A phenylalanine on a helix, flanked by leucine and arginine side chains, was the most distinctive residue of the site on the target, a transposase DDE domain-containing protein from Photobacterium. The binder was a nanobody, numbered here sequentially rather than by an antibody scheme. All structures and changes in binding were computed, and none was measured.

Target sequence: MKQAASCYQAFFSAEDRFLNPHIVPGFEPDVIVDFIQSGLTLAGCYQSGTQMPNPLLQELFLRRVFFNLLQAINHRGHSRIFRRVCWDYLHCPLLALKKFYGNSEDGRRRFQRLQREIRQVQHSSGF

Starting nanobody: QVQLQESGGGLVQPGGSLRLSCAASGLTSTDYAMGWFRQAPGKEREFVAMINLNTGNTDYADSVKGRFTISRDNGKNTVYLQMDSLKPEDTAVYYCAALYLDDSGPFPGRAKFSWGQGTQVTVSS

Predicted starting complex, target first:
Amino acid sequence: MKQAASCYQAFFSAEDRFLNPHIVPGFEPDVIVDFIQSGLTLAGCYQSGTQMPNPLLQELFLRRVFFNLLQAINHRGHSRIFRRVCWDYLHCPLLALKKFYGNSEDGRRRFQRLQREIRQVQHSSGF
Amino acid sequence: QVQLQESGGGLVQPGGSLRLSCAASGLTSTDYAMGWFRQAPGKEREFVAMINLNTGNTDYADSVKGRFTISRDNGKNTVYLQMDSLKPEDTAVYYCAALYLDDSGPFPGRAKFSWGQGTQVTVSS
Repeated sequence: MKQAASCYQAFFSAEDRFLNPHIVPGFEPDVIVDFIQSGLTLAGCYQSGTQMPNPLLQELFLRRVFFNLLQAINHRGHSRIFRRVCWDYLHCPLLALKKFYGNSEDGRRRFQRLQREIRQVQHSSGF
Repeated sequence: QVQLQESGGGLVQPGGSLRLSCAASGLTSTDYAMGWFRQAPGKEREFVAMINLNTGNTDYADSVKGRFTISRDNGKNTVYLQMDSLKPEDTAVYYCAALYLDDSGPFPGRAKFSWGQGTQVTVSS
């Protein structure tokens, strides 16, 4: 199990590349996957059963990945291929959030809100 | 807009102590965490400590455990980093961070990071 300290550097570096408007053509999947993987790994450092469980931080990093992808999908300044690859990988943080929220009534309500956000972006972006 | 203001940095001898403060303004979420990162010359920014402001749960980098203590001021959105037994390796610019759910943008409930401008800590003979 990785320590959170070592994961922060990887995550912030990957996020900076993901948010950079000058991504080299053809590297969109690499940039997007690195961002998703580093963010989910960092969130995993805080999950139950680890050395330092912290459900708030786990949720915050999972949501950070999810909403950064969702925002990129909806941002017309990004190339069509970049937005499409973000859409195709959106399920990665979404499934992690589904597992995080679990089957409690509150958890299902929070997950339903995420599904509504996806439908709104799908409608406005045409995916 | 969340704004963070750090204070308390300075020059100290090895083995000495400093106390950093970070005051947050504009924070509207009820679920958030605050913490400290540091950046030494020529290195990437590294995690130091984090506190969940609702529960008081804390997390520390291994390199500072037992020497640094993160704490909060009840009801004021202020966190402190008490740094004891300081070493030359602790020399860095220390940045405050706030991690919170932002309800003010086009995607309500998204996670956001805000950073302070940093405060210099120098540990030298």

In the starting model, the binder's CDR3 lay along target residues Leu60 to Gln71, CDR2 met target Tyr46, Met52, Leu56 and Leu57, and aromatic framework residues covered target Tyr8 and Phe12. Each candidate was made from, and compared with, the best design so far, termed the parent.

The CDR1 edit p.Asp31Trp greatly reduced predicted binding. The aspartate had only grazed target Leu56, and with tryptophan the complex could not be modelled reliably. A bulky ring or the loss of charge may have been poorly tolerated at this rim, but the contacts did not establish why.

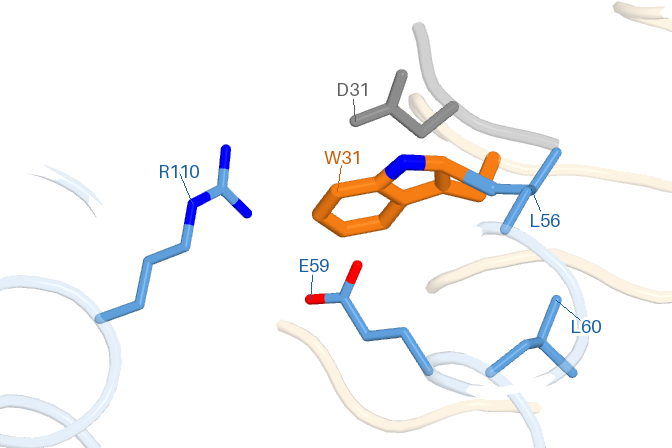
The p.Asp31Trp edit with target Leu56, Glu59, Leu60 and Arg110, showing the old side chain in gray, the new one in orange and target residues in blue. Each close-up shows one of several predicted models, with close polar atoms joined by dashes; some don't hold up in repeat predictions, and the text doesn't count them.

Also in CDR1, p.Ala33Gly underperformed in silico. Both residues made only marginal contact with target Leu56 and Leu57, and binder Asp31 gained packing against Leu56. The cost may instead have come from glycine's more flexible backbone.

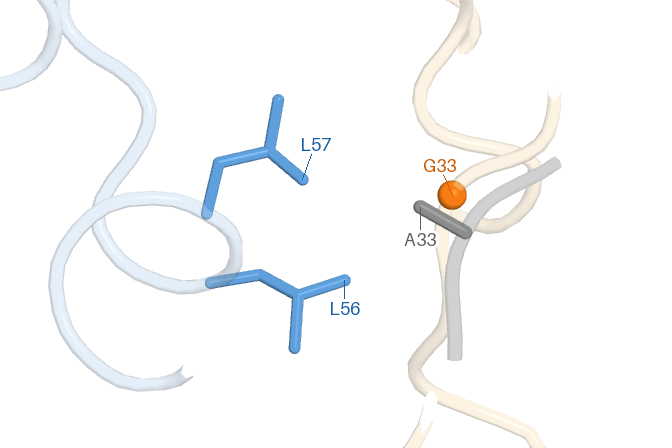
The p.Ala33Gly edit beside target Leu56 and Leu57.

With p.Tyr32Asn + p.Arg110Ala, predicted binding was improved, and this candidate became the parent. Binder position 32 still only brushed target Leu56, while the alanine in CDR3 rested against target Phe67, as the arginine had. Removing a positive charge near target Arg63 and Arg64 may have eased repulsion, although neither edit was tested alone.

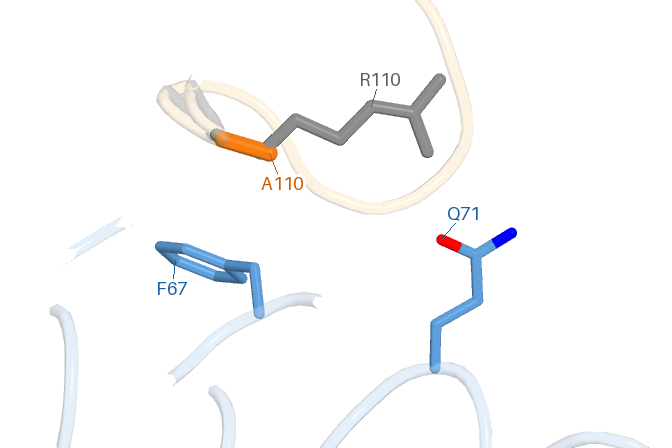
The p.Arg110Ala edit with target Phe67 and Gln71.

The CDR3 pair p.Gly109Ile + p.Ala110Gly was predicted to destabilize the complex. The isoleucine packed against target Phe67 but lacked the backbone hydrogen bond that glycine had made to target Arg63, and binder position 110 kept only glancing contacts. Binder Phe107 also lost its packing on target Phe67, Leu70 and Val121, suggesting that the loop had shifted.

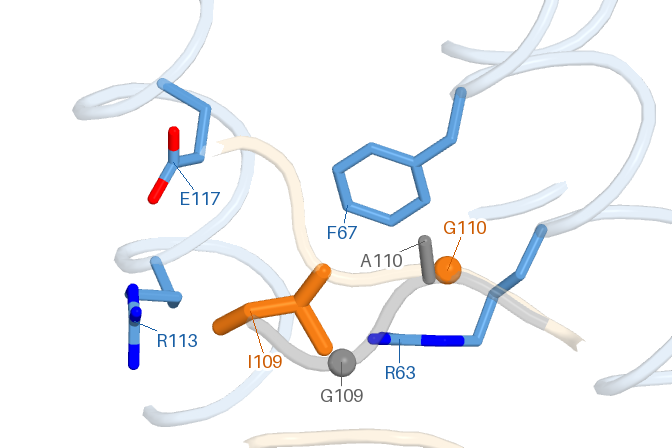
The p.Gly109Ile + p.Ala110Gly edits with target Arg63, Phe67, Arg113 and Glu117.

The candidate p.Asn57Ser + p.Leu99Phe outperformed the parent in silico and replaced it. In CDR3, leucine had lain against target Leu60 and Phe61, whereas phenylalanine met target Tyr8 and Phe61. In CDR2, serine lightly touched target Pro53, where asparagine had made no lasting contact. A nonpolar ring plausibly suited its aromatic neighbours, but the gain could not be assigned to either edit.

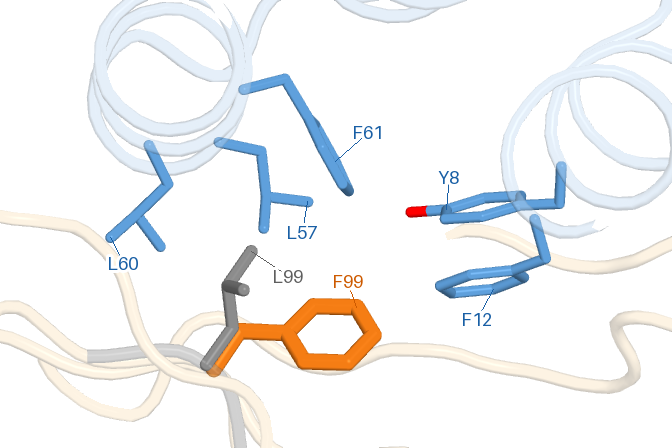
The p.Leu99Phe edit among target Tyr8, Phe12, Leu57, Leu60 and Phe61.

The CDR2 edit p.Leu53Ser was predicted to be beneficial and was carried forward. Neither side chain had a persistent contact with the target, so the interface did not explain the result. A small polar residue may simply have suited the loop better.

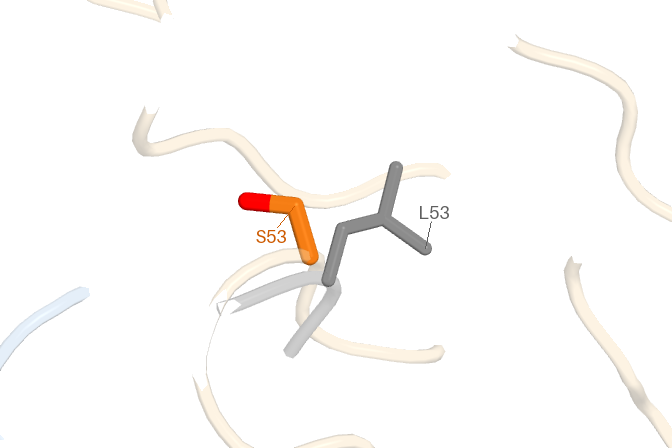
The p.Leu53Ser edit, with no target residue near enough to be drawn.

For p.Gly109Lys, predicted binding was weaker. The backbone hydrogen bond to target Arg63 survived, but packing was redistributed elsewhere and binder Asp59 lost its hydrogen bond to target Tyr46. Lysine may have been repelled by Arg63, although a need for glycine's small size or flexibility would also account for the earlier isoleucine candidate.

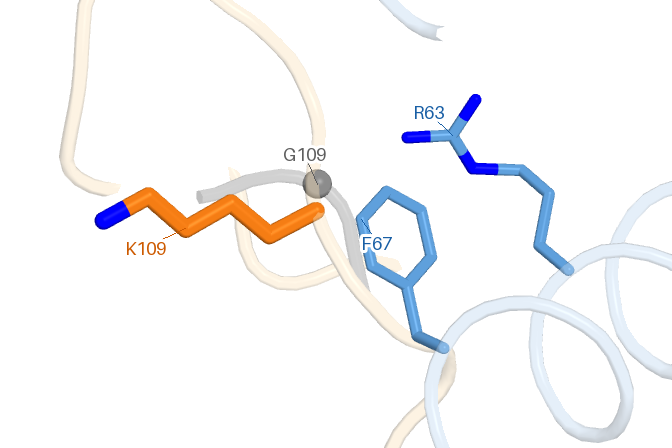
The p.Gly109Lys edit beside target Arg63 and Phe67.

Together, p.Asn32Trp + p.Asn54Phe reduced predicted binding. Both binder asparagines had skimmed target Leu56; the tryptophan did no more, and the phenylalanine found no steady partner. Binder Phe99 lost its packing against target Leu60 and Arg64, amid other gains and losses. The large rings thus appeared to disturb the interface without adding to it themselves.

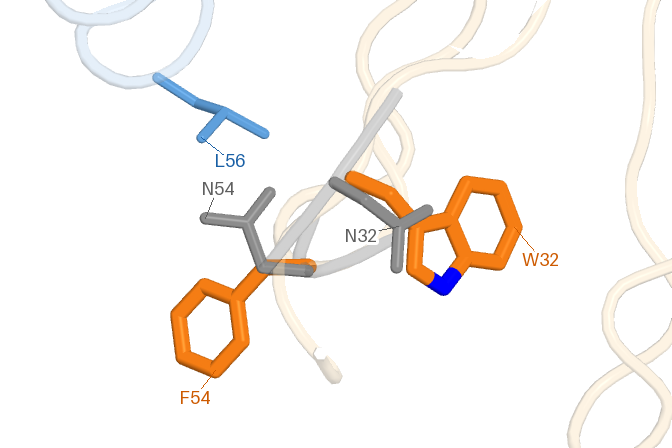
The p.Asn32Trp + p.Asn54Phe edits with target Leu56.

The CDR3 candidate p.Phe99Trp + p.Leu101Tyr was predicted to be strongly deleterious. Where the old residues had offered only packing, tryptophan formed a hydrogen bond to target Tyr8 and tyrosine to target Glu59. However, the hydrogen bonds from binder Asp59 to target Tyr46 and from the binder Ala111 backbone to target Arg64 disappeared, and binder Phe113 left target Phe61. The larger side chains probably made their new bonds at the expense of the surrounding fit.

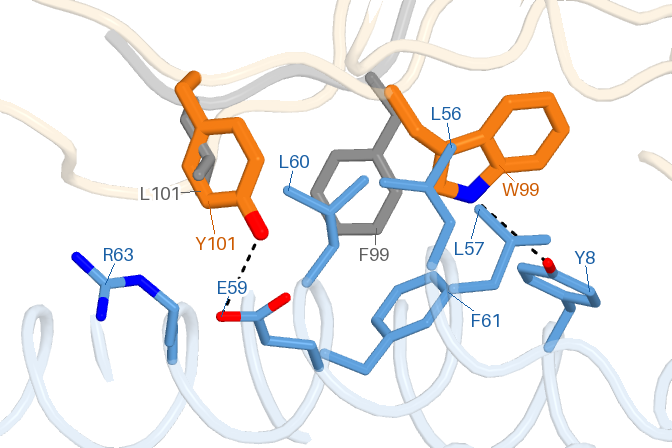
The p.Phe99Trp + p.Leu101Tyr edits with target Tyr8, Leu57, Glu59, Leu60, Phe61 and Arg63.

The combination p.Asn54Ser + p.Phe99Ile underperformed the parent in silico. Serine gave up a faint contact with target Leu56, and isoleucine retained target Leu60 and Phe61 but no longer reached Arg64. This candidate alone could not show which loss, if either, mattered.

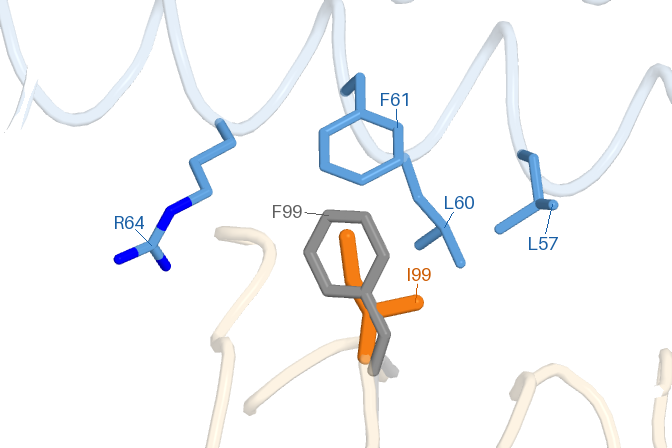
The p.Phe99Ile edit of this pair with target Leu57, Leu60, Phe61 and Arg64.

After p.Phe99Tyr, predicted binding was much weaker. The ring kept target Phe61 but exchanged Leu60 and Arg64 for Phe12. Because tyrosine differs only by a hydroxyl, a likely cause was the cost of fitting a polar group into a largely hydrophobic pocket without a hydrogen-bond partner on the target.

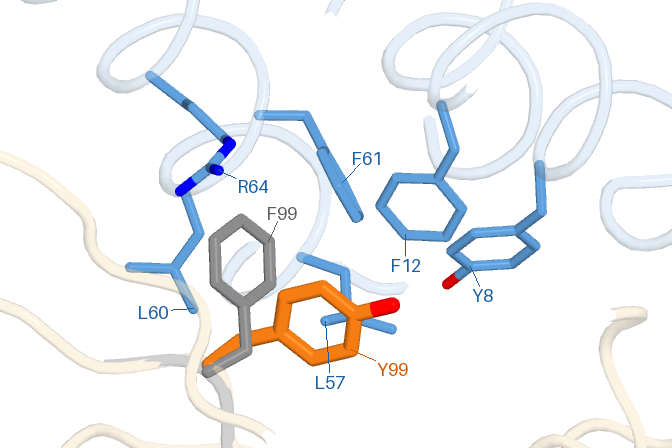
The p.Phe99Tyr edit among target Tyr8, Phe12, Leu57, Leu60, Phe61 and Arg64.

On its own, p.Phe99Ile was predicted to be about neutral, and the parent was retained. Isoleucine again packed against target Leu60 and Phe61 without Arg64, so neither that contact nor an aromatic ring seemed essential. By comparison, p.Asn54Ser was the probable liability in the earlier pair, though its slight contact offered little explanation.

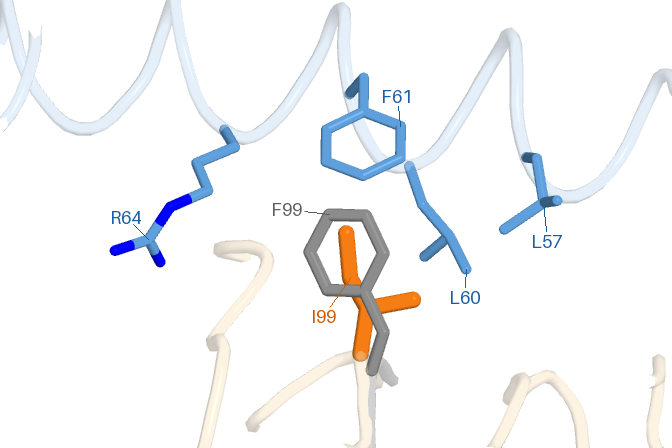
The single p.Phe99Ile edit with target Leu57, Leu60, Phe61 and Arg64.

The CDR2 edit p.Thr58Val left predicted binding essentially unchanged and was not adopted. The two side chains are similar in shape, and each merely brushed target Met52, which suggested that the hydroxyl contributed little.

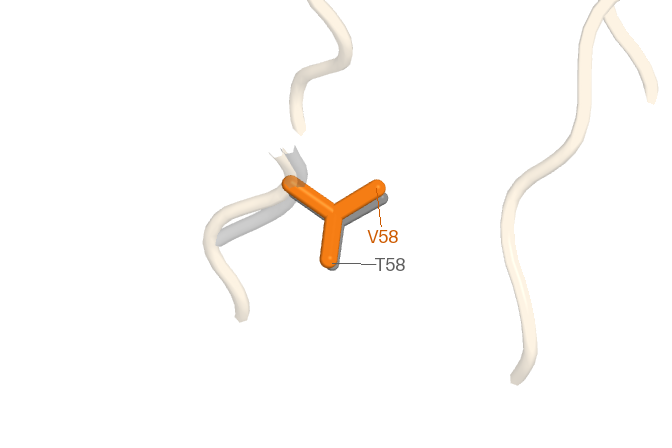
The p.Thr58Val edit, with no target residue close enough to appear.

The CDR2 edit p.Asn52Tyr was predicted to destabilize the complex severely. The asparagine had hydrogen-bonded to target Asn54 and packed against target Leu56. Tyrosine leaned on target Asn54 and Leu57 without that bond, and binder Asp59 again lost its bond to target Tyr46. The ring was probably too large for a position that suited a short polar side chain.

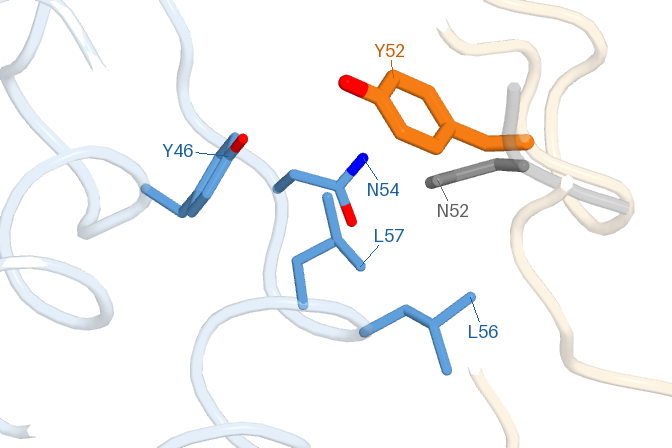
The p.Asn52Tyr edit with target Tyr46, Asn54, Leu56 and Leu57.

With p.Phe107Ser + p.Ala111Ser, predicted binding was sharply reduced. In the parent, binder Phe107 had nestled among target Phe67, Leu70, Gln71 and Val121, while binder Ala111 had fitted against target Leu60, Arg63 and Arg64. The candidate could not be placed on the target with confidence. Loss of hydrophobic packing was a plausible cause, but the two edits were not separated.

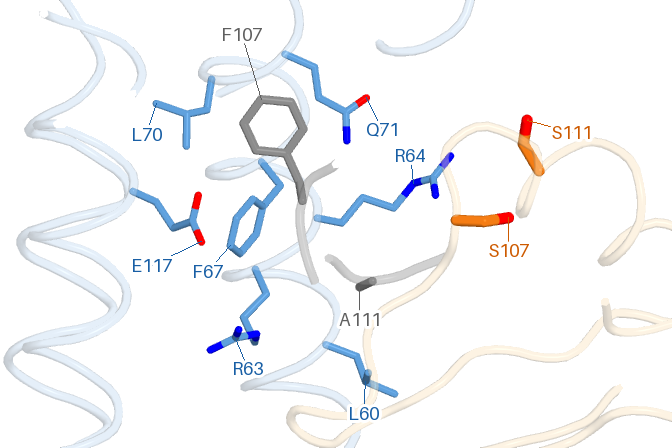
The p.Phe107Ser + p.Ala111Ser edits laid onto the parent's pose, with target Leu60, Arg63, Arg64, Phe67, Leu70 and Gln71.

The best design overall carried p.Tyr32Asn + p.Leu53Ser + p.Asn57Ser + p.Leu99Phe + p.Arg110Ala. It far outperformed the starting nanobody in silico, and its interface was modelled with confidence.

Final nanobody: QVQLQESGGGLVQPGGSLRLSCAASGLTSTDNAMGWFRQAPGKEREFVAMINSNTGSTDYADSVKGRFTISRDNGKNTVYLQMDSLKPEDTAVYYCAAFYLDDSGPFPGAAKFSWGQGTQVTVSS

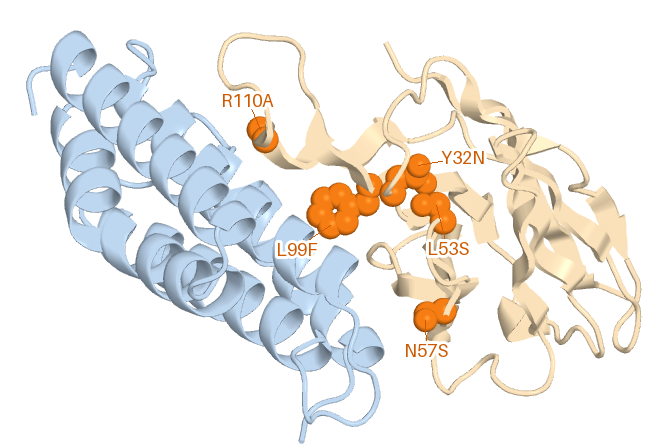
The whole final complex, with the target in pale blue, the binder in pale orange and the side chains that differ from the start as orange spheres.

The predictions favored a hydrophobic interface carried largely by CDR3: binder Phe107 on the patch around target Phe67, Leu101 on target Leu60, and Phe113 on target Phe12, Phe61 and Arg64. The unedited framework residues Phe37, Phe47 and Trp115 extended it over target Tyr8 and Phe12. Binder position 99 suited a wholly nonpolar side chain, either phenylalanine or isoleucine. Small residues were favored at binder positions 109 to 111, where glycine and two alanines allowed backbone hydrogen bonds to target Arg63 and Arg64. In CDR2, short polar Asn52 and Asp59 bonded to target Asn54 and Tyr46, respectively, while serine was preferred at binder position 53 and probably asparagine at 54. The predictions disfavored bulky aromatics at binder positions 31 and 52, glycine at 33, tyrosine at 99 and lysine at 109, as well as paired edits that enlarged 32 and 54, enlarged 99 and 101, or placed serines at 107 and 111.